# Side-chain changes in a minibinder against an Acinetobacter Arm DNA-binding domain

The starting design was a helical minibinder of 94 residues, and its target was an Arm DNA-binding domain-containing protein from Acinetobacter, possibly just one domain of that protein.

Target sequence: MSLTEIKVRQAHCKEKTCFLSDEDGLSLKIEPNGRKSWSYRYTDPKTKKRRRIQLGLYPDLSLKKARQVRDDFRDNNFCFEKET

Starting binder sequence: SEEDEEEMAEFMQRFLRNLSKLSDEEIRHYAEKFRRMLKKYGPERFFFYILVFIEAAPGGELYKLKKLIELLKEDSSSDSKFFSFLLKKVDKQQ

Predicted starting complex, target first:
Amino acid sequence: MSLTEIKVRQAHCKEKTCFLSDEDGLSLKIEPNGRKSWSYRYTDPKTKKRRRIQLGLYPDLSLKKARQVRDDFRDNNFCFEKET
Amino acid sequence: SEEDEEEMAEFMQRFLRNLSKLSDEEIRHYAEKFRRMLKKYGPERFFFYILVFIEAAPGGELYKLKKLIELLKEDSSSDSKFFSFLLKKVDKQQ
């Protein structure tokens, strides 16, 4: 299910780091200390290994901007395959 | 690895925080550091972070990011298609 600005702002995890999923590999990582950051998970098309990368901190990187980075990467993933 | 991810994240956060304050000379020094990061970590993670910078940078600072990408493109023949895409993206963001 997609995130909303309200869900992102109000999200908390008490005991352990948790993740709230958006779509297409984007999720909000929430640490017990209240730190929120964007995580993007994808499958490396060459190696078939699943990768995860940290995009940046919420709210410095908004939900809208985090989605834009995901879309840009997803739309250009094919370009990285040509280097092999 | 966790160590590689922390090193990359710390470097990228420092760059973004300091972008507004960087001189042209400092941009050239960062280009050398970015080149080493590209060689160490490979193109996918590196370009992903540059995409984040394009979205996160204030509009008035995008020319500094453009200069950095141009310097990296000059030093890399194998990644020139990716750098050309990044330059196009910066131009669209402005």

The binder's third helix lay across a largely hydrophobic surface formed by the target's strand residues Tyr40, Ile53 and Leu55 and helix residues Val69 and Phe73. Its fifth helix rested against the target's Asp72, Asn76, Cys79 and Phe80.

Every structure and outcome here is a prediction, and none rests on a binding measurement. Each step altered the best design so far, called the reference, and was compared with it. Changes always refer to binder positions.

## Step 1: L51I

Leu51, in the binder's third helix, lay against the target's Asp72. Replacing it with isoleucine was predicted to be damaging, and the starting design remained the reference. The complex could not be modelled with confidence, so no new contacts could be assigned. Isoleucine branches closer to the backbone than leucine and may have suited this helical site less well.

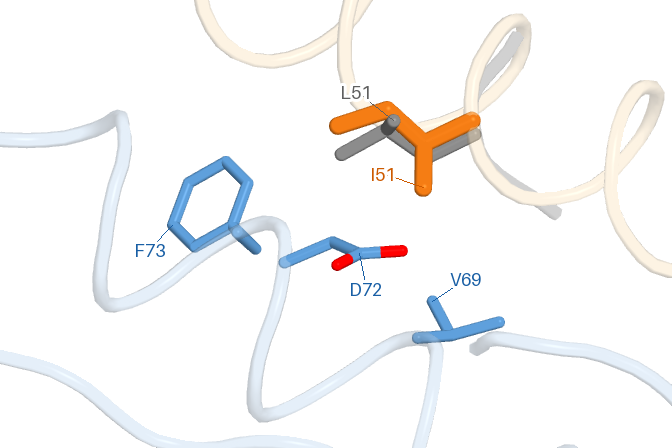
L51I near the target's Val69, Asp72 and Phe73, with the old side chain in gray, the new one in orange and target residues in blue. These views use one predicted model apiece and draw its polar contacts as dashes; some don't hold up in repeat predictions, and the text doesn't count them.

## Step 2: F48K

Phe48, also in the third helix, sat among the target's Tyr40, Ile53, Leu55, Val69 and Phe73. With lysine there, the binder underperformed in silico, and the change was dropped. No reliable binding pose emerged. A plausible cause was the cost of stripping water from a charged group in such a nonpolar pocket.

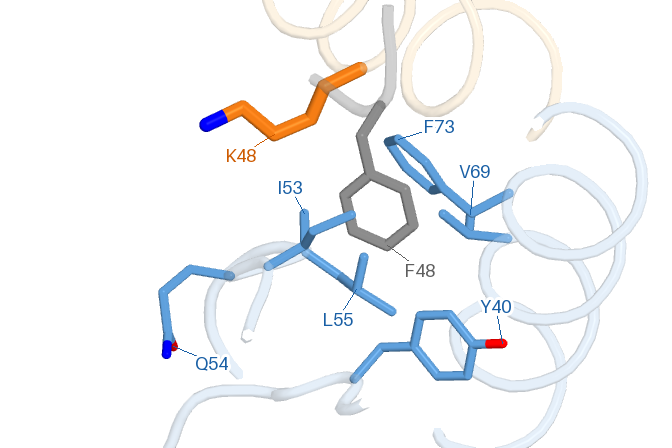
F48K with the target's Tyr40, Ile53, Leu55, Val69 and Phe73.

## Step 3: F48Y

Tyrosine added a hydroxyl to the same ring, which had occupied the pocket between the target's strands and helix. This was predicted to destabilize the complex and was not kept. The binder's placement was again uncertain, but the pocket may have lacked room or a hydrogen-bond partner for the hydroxyl.

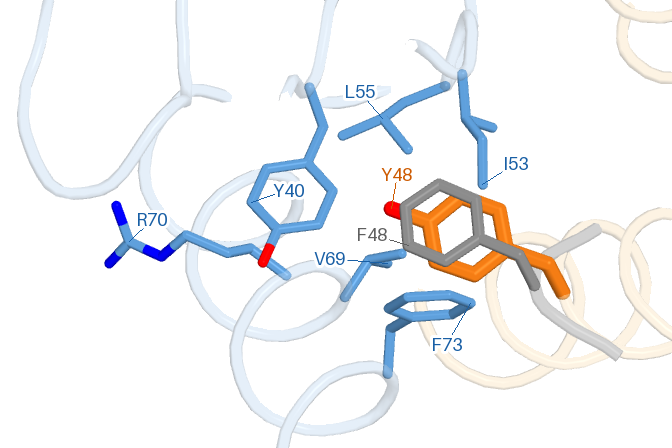
F48Y with the target's Tyr40, Ile53, Leu55, Val69, Arg70 and Phe73.

## Step 4: L51K

The binder's Leu51, neighbour to the target's Asp72, became lysine. Binding was predicted to diminish sharply, so the reference stood. Although a lysine might pair with an aspartate, there was no trustworthy model to show it. The position probably depended more on leucine's shape and nonpolar surface than on nearby charge.

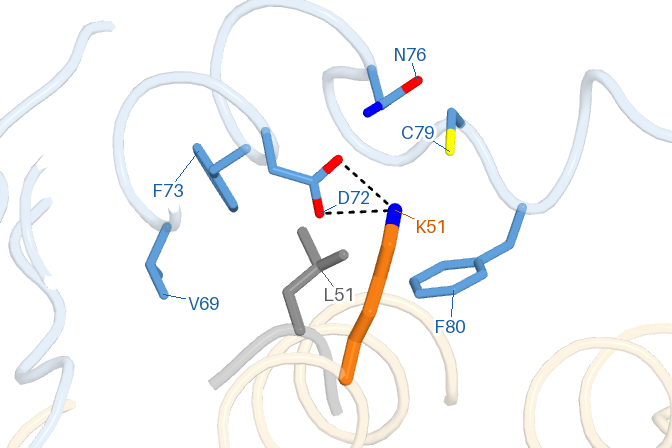
L51K with the target's Val69, Asp72, Phe73 and Asn76.

## Step 5: E2N + F82M

Glu2, in the binder's first helix, had no consistent partner, while Phe82, in the fifth, touched the target's Cys79 and Phe80. Together the changes were predicted to be advantageous, and this design became the reference.

The binder's Asn2 stayed out of the interface, Met82 retained the contact with target Phe80, and Phe47 gained one with target Asn76. A flexible methionine may have let the helices settle more closely, though the two changes were never tested separately.

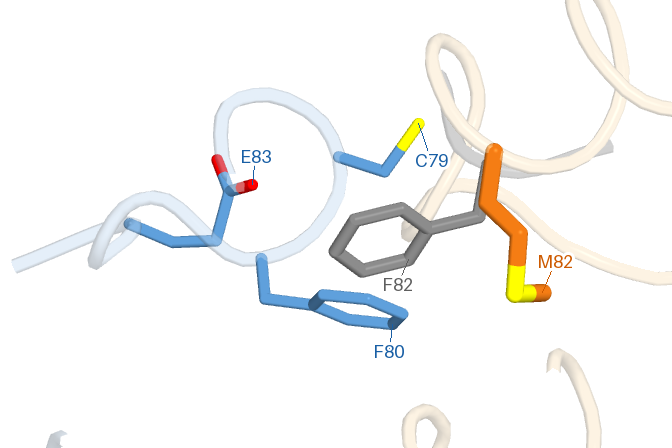
F82M with the target's Cys79, Phe80 and Glu83.

## Step 6: E5W + F47M

In the first helix, binder Glu5 only grazed target Arg52. In the third, binder Phe47 packed against the target's Phe73, Asn76 and Phe80. The double variant underperformed in silico and was set aside.

Trp5 reached the target's Gln54 and Gly56, while Met47 kept both phenylalanine partners but lost Asn76. Binder Tyr49 also slipped off target Ile53. Either the bulky tryptophan or the missing ring at 47 could have disturbed the fit.

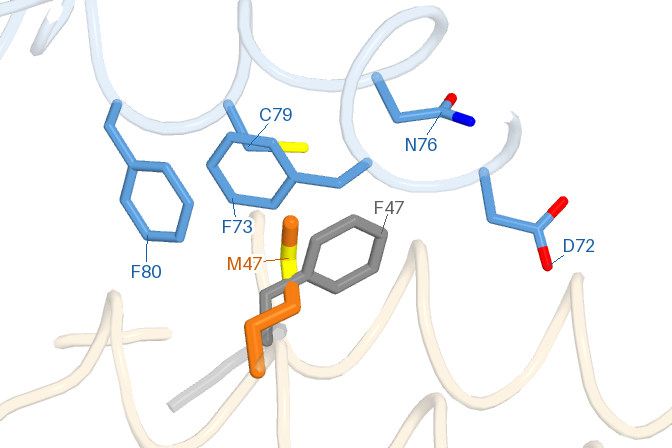
F47M with the target's Phe73, Asn76 and Phe80.

## Step 7: K39R

Lys39, in the binder's second helix, made no lasting contact with the target. Arginine was predicted to be tolerated, with no clear gain, and was not adopted. It found no steady partner either, as might be expected when one positive residue replaces another outside the interface.

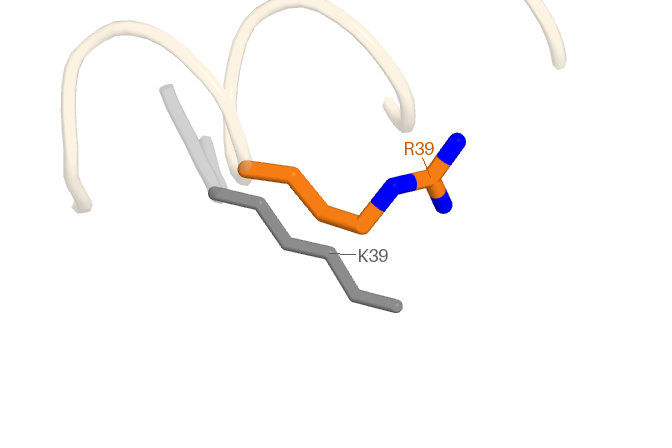
K39R, with no target residue near enough to be drawn.

## Step 8: F85M

The binder's Phe85, in the fifth helix, rested on target Asn76. Methionine in its place was predicted to diminish binding, and phenylalanine stayed. Met85 touched both Asn76 and Cys79 of the target, so the contacts alone did not explain the result. The rigid ring may have supported this edge better than a flexible chain.

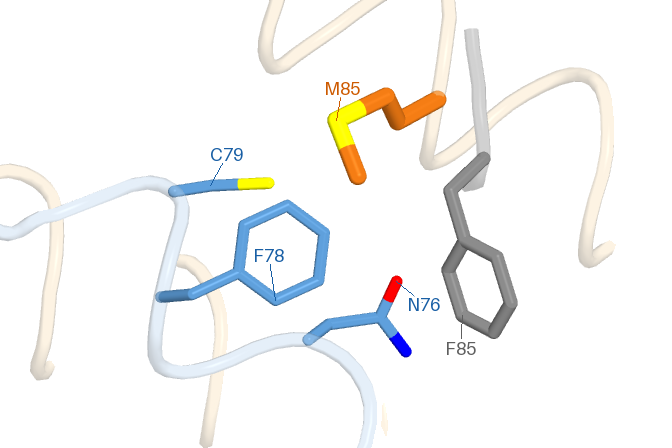
F85M with the target's Asn76, Phe78 and Cys79.

## Step 9: F47L + F48Y

Binder Phe47 had lain against the target's Phe73, Asn76 and Phe80, and Phe48 had filled the adjoining pocket. Changing both was predicted to destabilize the complex severely, and neither change was retained. The modelled pose was too uncertain to interpret. Tyrosine at 48 had already been unfavorable in step 3, and shrinking its neighbour may have compounded the problem.

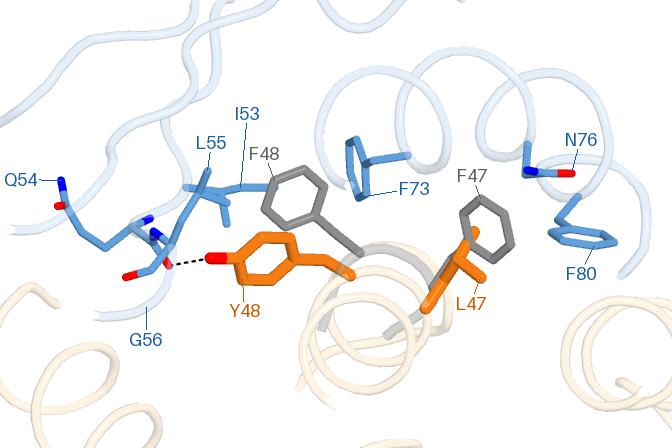
F47L + F48Y with the target's Ile53, Leu55, Phe73, Asn76 and Phe80.

## Step 10: R45E + L51I

In the third helix, binder Arg45 sat near the like-charged target Arg51, and binder Leu51 now touched the target's Val69, Asp72 and Phe73. The pair of changes was predicted to be damaging and was discarded.

Glu45 removed the like-charge pairing but merely brushed target Ile53, and Ile51 lost target Phe73. Binder Tyr49 also lost its contact with Ile53. The result agreed with step 1, although the effect of the charge reversal could not be separated.

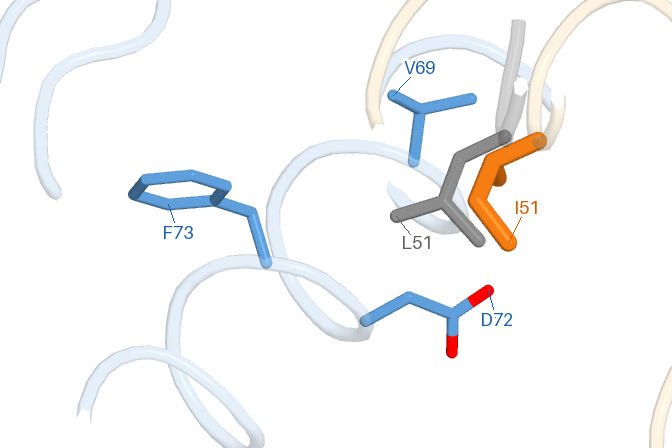
L51I with the target's Val69, Asp72 and Phe73.

## Step 11: F48L + D79N

Binder Phe48 still occupied the pocket lined by the target's Tyr40, Ile53, Leu55, Val69 and Phe73, whereas Asp79, in a binder loop, had no regular partner. This variant outperformed the reference in silico by a wide margin and replaced it.

Leu48 kept its pocket contacts except Val69. Asn79 packed against target Glu81 and hydrogen-bonded to its backbone. The binder's Ser78 also met Glu81, and its Phe47 and Phe85 reached target Phe78. Leucine, unlike lysine or tyrosine, left the pocket filling wholly nonpolar, while asparagine removed a negative charge near a glutamate. Either or both could have produced the gain.

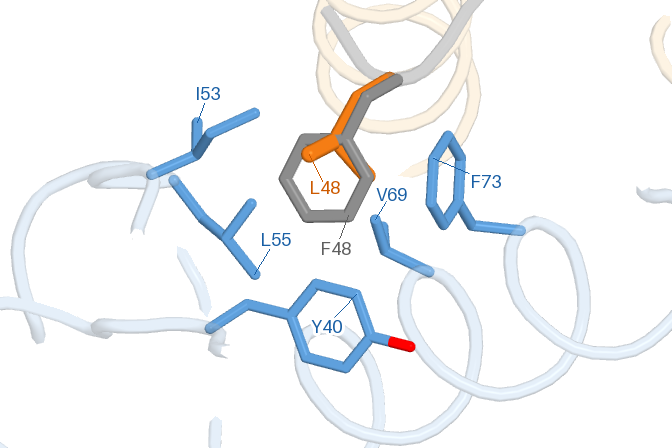
F48L with the target's Tyr40, Ile53, Leu55, Val69 and Phe73.

## Step 12: A9F

Ala9, in the binder's first helix, had no persistent contact with the target. Phenylalanine there was predicted to boost binding and was carried forward. Its ring lay over the target's Gln54, Gly56 and Leu57. Glycine has no side chain, so it probably left a flat patch that a ring could cover but alanine could not reach.

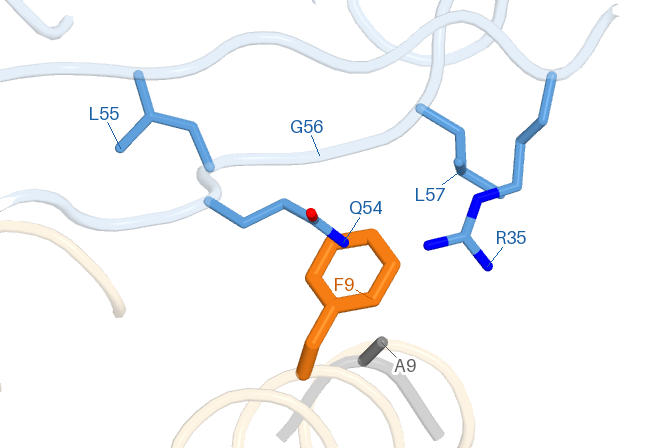
A9F with the target's Gln54, Gly56 and Leu57.

## Step 13: E5Q

Binder Glu5 lightly touched the target's Arg52, Ile53 and Gln54. With glutamine, the design performed about as well in silico, and the reference was unchanged. Gln5 donated a hydrogen bond to the backbone of target Arg52, while binder Phe85 lost contact with target Asp72. An exposed hydrogen bond competes with water and may have added little.

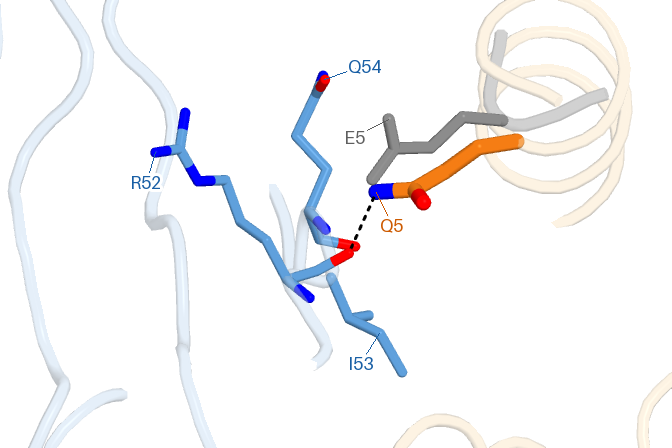
E5Q with the target's Arg52, Ile53 and Gln54.

## Step 14: K89Y

Lys89, in the binder's fifth helix, formed a salt bridge with target Asp72. Tyrosine was predicted to be tolerated but offered no clear advantage, so lysine remained. Tyr89 packed on the same aspartate and hydrogen-bonded to it. That may have compensated for the salt bridge and for a few packing contacts lost elsewhere.

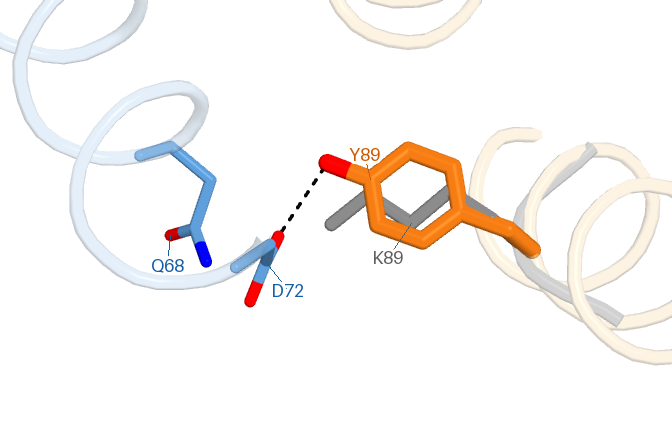
K89Y with the target's Gln68 and Asp72.

## Step 15: E44R

Binder Glu44, early in the third helix, touched the target's Phe73 and Phe80 and lay close to the like-charged target Asp44. Reversing the charge was predicted to stabilize the complex, giving a new reference.

Arg44 formed a salt bridge with that aspartate, kept both aromatic contacts and reached target Pro45. Elsewhere, some contacts were lost, while the binder's Lys81 and Phe85 met target Cys79. Relief of charge repulsion was a likely contributor.

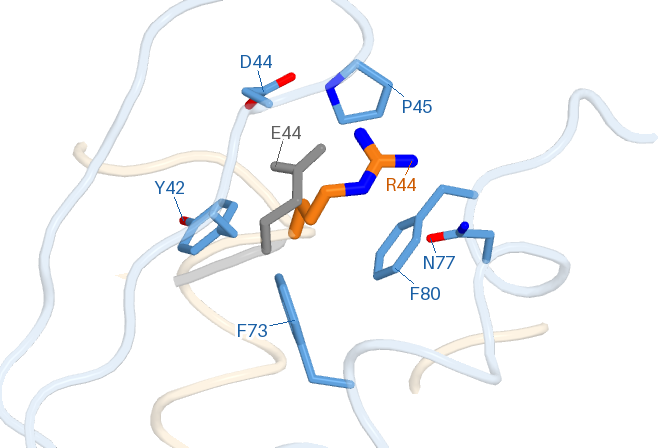
E44R with the target's Asp44, Pro45, Phe73 and Phe80.

## Step 16: R44K

The binder's new Arg44, paired with target Asp44 and packed against Pro45, Phe73 and Phe80, became lysine. Predicted binding was essentially unchanged, and arginine was kept. Lys44 gave up the salt bridge and the proline contact but hydrogen-bonded to target Asn77. This suggested that a long, positive side chain mattered more than that particular salt bridge.

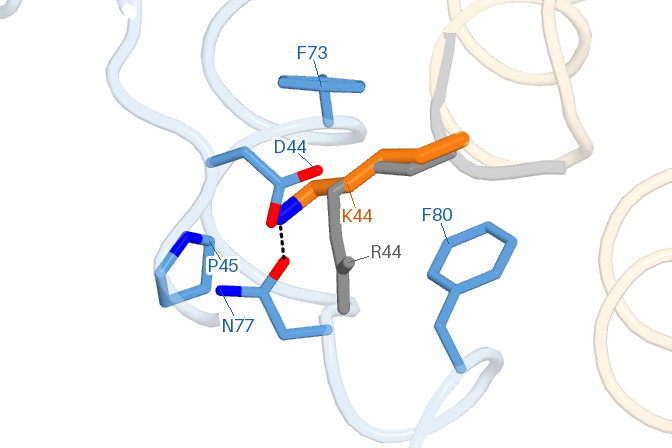
R44K with the target's Asp44, Phe73, Asn77 and Phe80.

## Step 17: M82S

Binder Met82, which leaned on target Phe80, was shortened to serine. This was predicted to be highly damaging, and methionine was retained.

Ser82 still touched Phe80, but binder Phe47 lost target Phe73, and the first helix lost contacts with the target's Gln54 and Leu57. Binder Tyr49 did gain a hydrogen bond to the Gln54 backbone. A small polar residue probably could not supply the nonpolar bulk of methionine or phenylalanine, allowing the interface to shift.

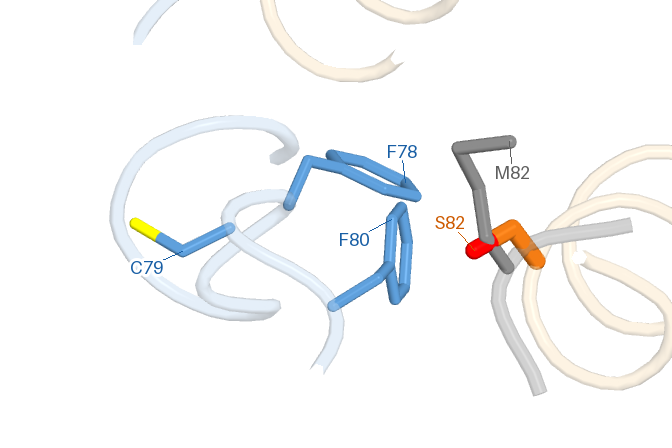
M82S with the target's Phe78, Cys79 and Phe80.

## The final design

The best design was the reference from step 15, carrying E2N + A9F + E44R + F48L + D79N + F82M. It far outperformed the starting design in silico, and its interface was modelled with confidence.

Final binder sequence: SNEDEEEMFEFMQRFLRNLSKLSDEEIRHYAEKFRRMLKKYGPRRFFLYILVFIEAAPGGELYKLKKLIELLKEDSSSNSKMFSFLLKKVDKQQ

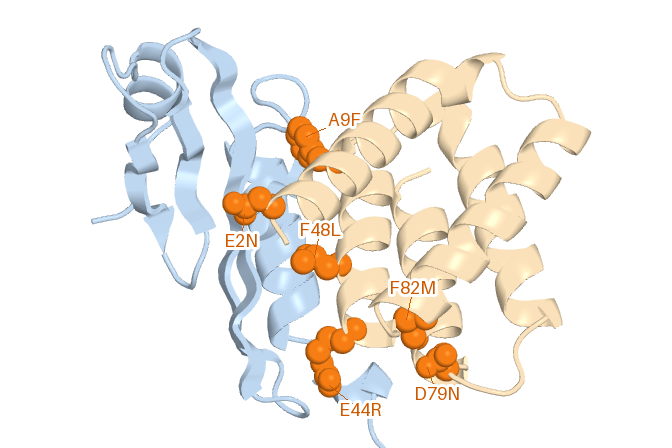
The final complex, with the target in pale blue, the binder in pale orange and side chains that differ from the start as orange spheres.

## What this target wants from a binder

The predictions favored a nonpolar core on the binder's third helix. Position 48 needed a hydrophobic side chain for the pocket formed by the target's Tyr40, Ile53, Leu55 and Phe73, and the best design used leucine. The binder's Phe47, Leu51 and Val52 completed that core.

Around it, the models favored nonpolar bulk at binder position 82 against target Phe80, phenylalanine at 85 against target Asn76, and an aromatic ring at 9 over target Gly56 and Leu57. Arginine or lysine suited binder position 44, near target Asp44. Asparagine at binder position 79 accompanied the large gain in step 11, though it was never tested alone. Binder positions 39 and 89 each accepted the alternative tried.

The predictions argued against lysine or tyrosine at binder position 48, isoleucine or lysine at 51, serine at 82, methionine at 85, and a negative charge at 44.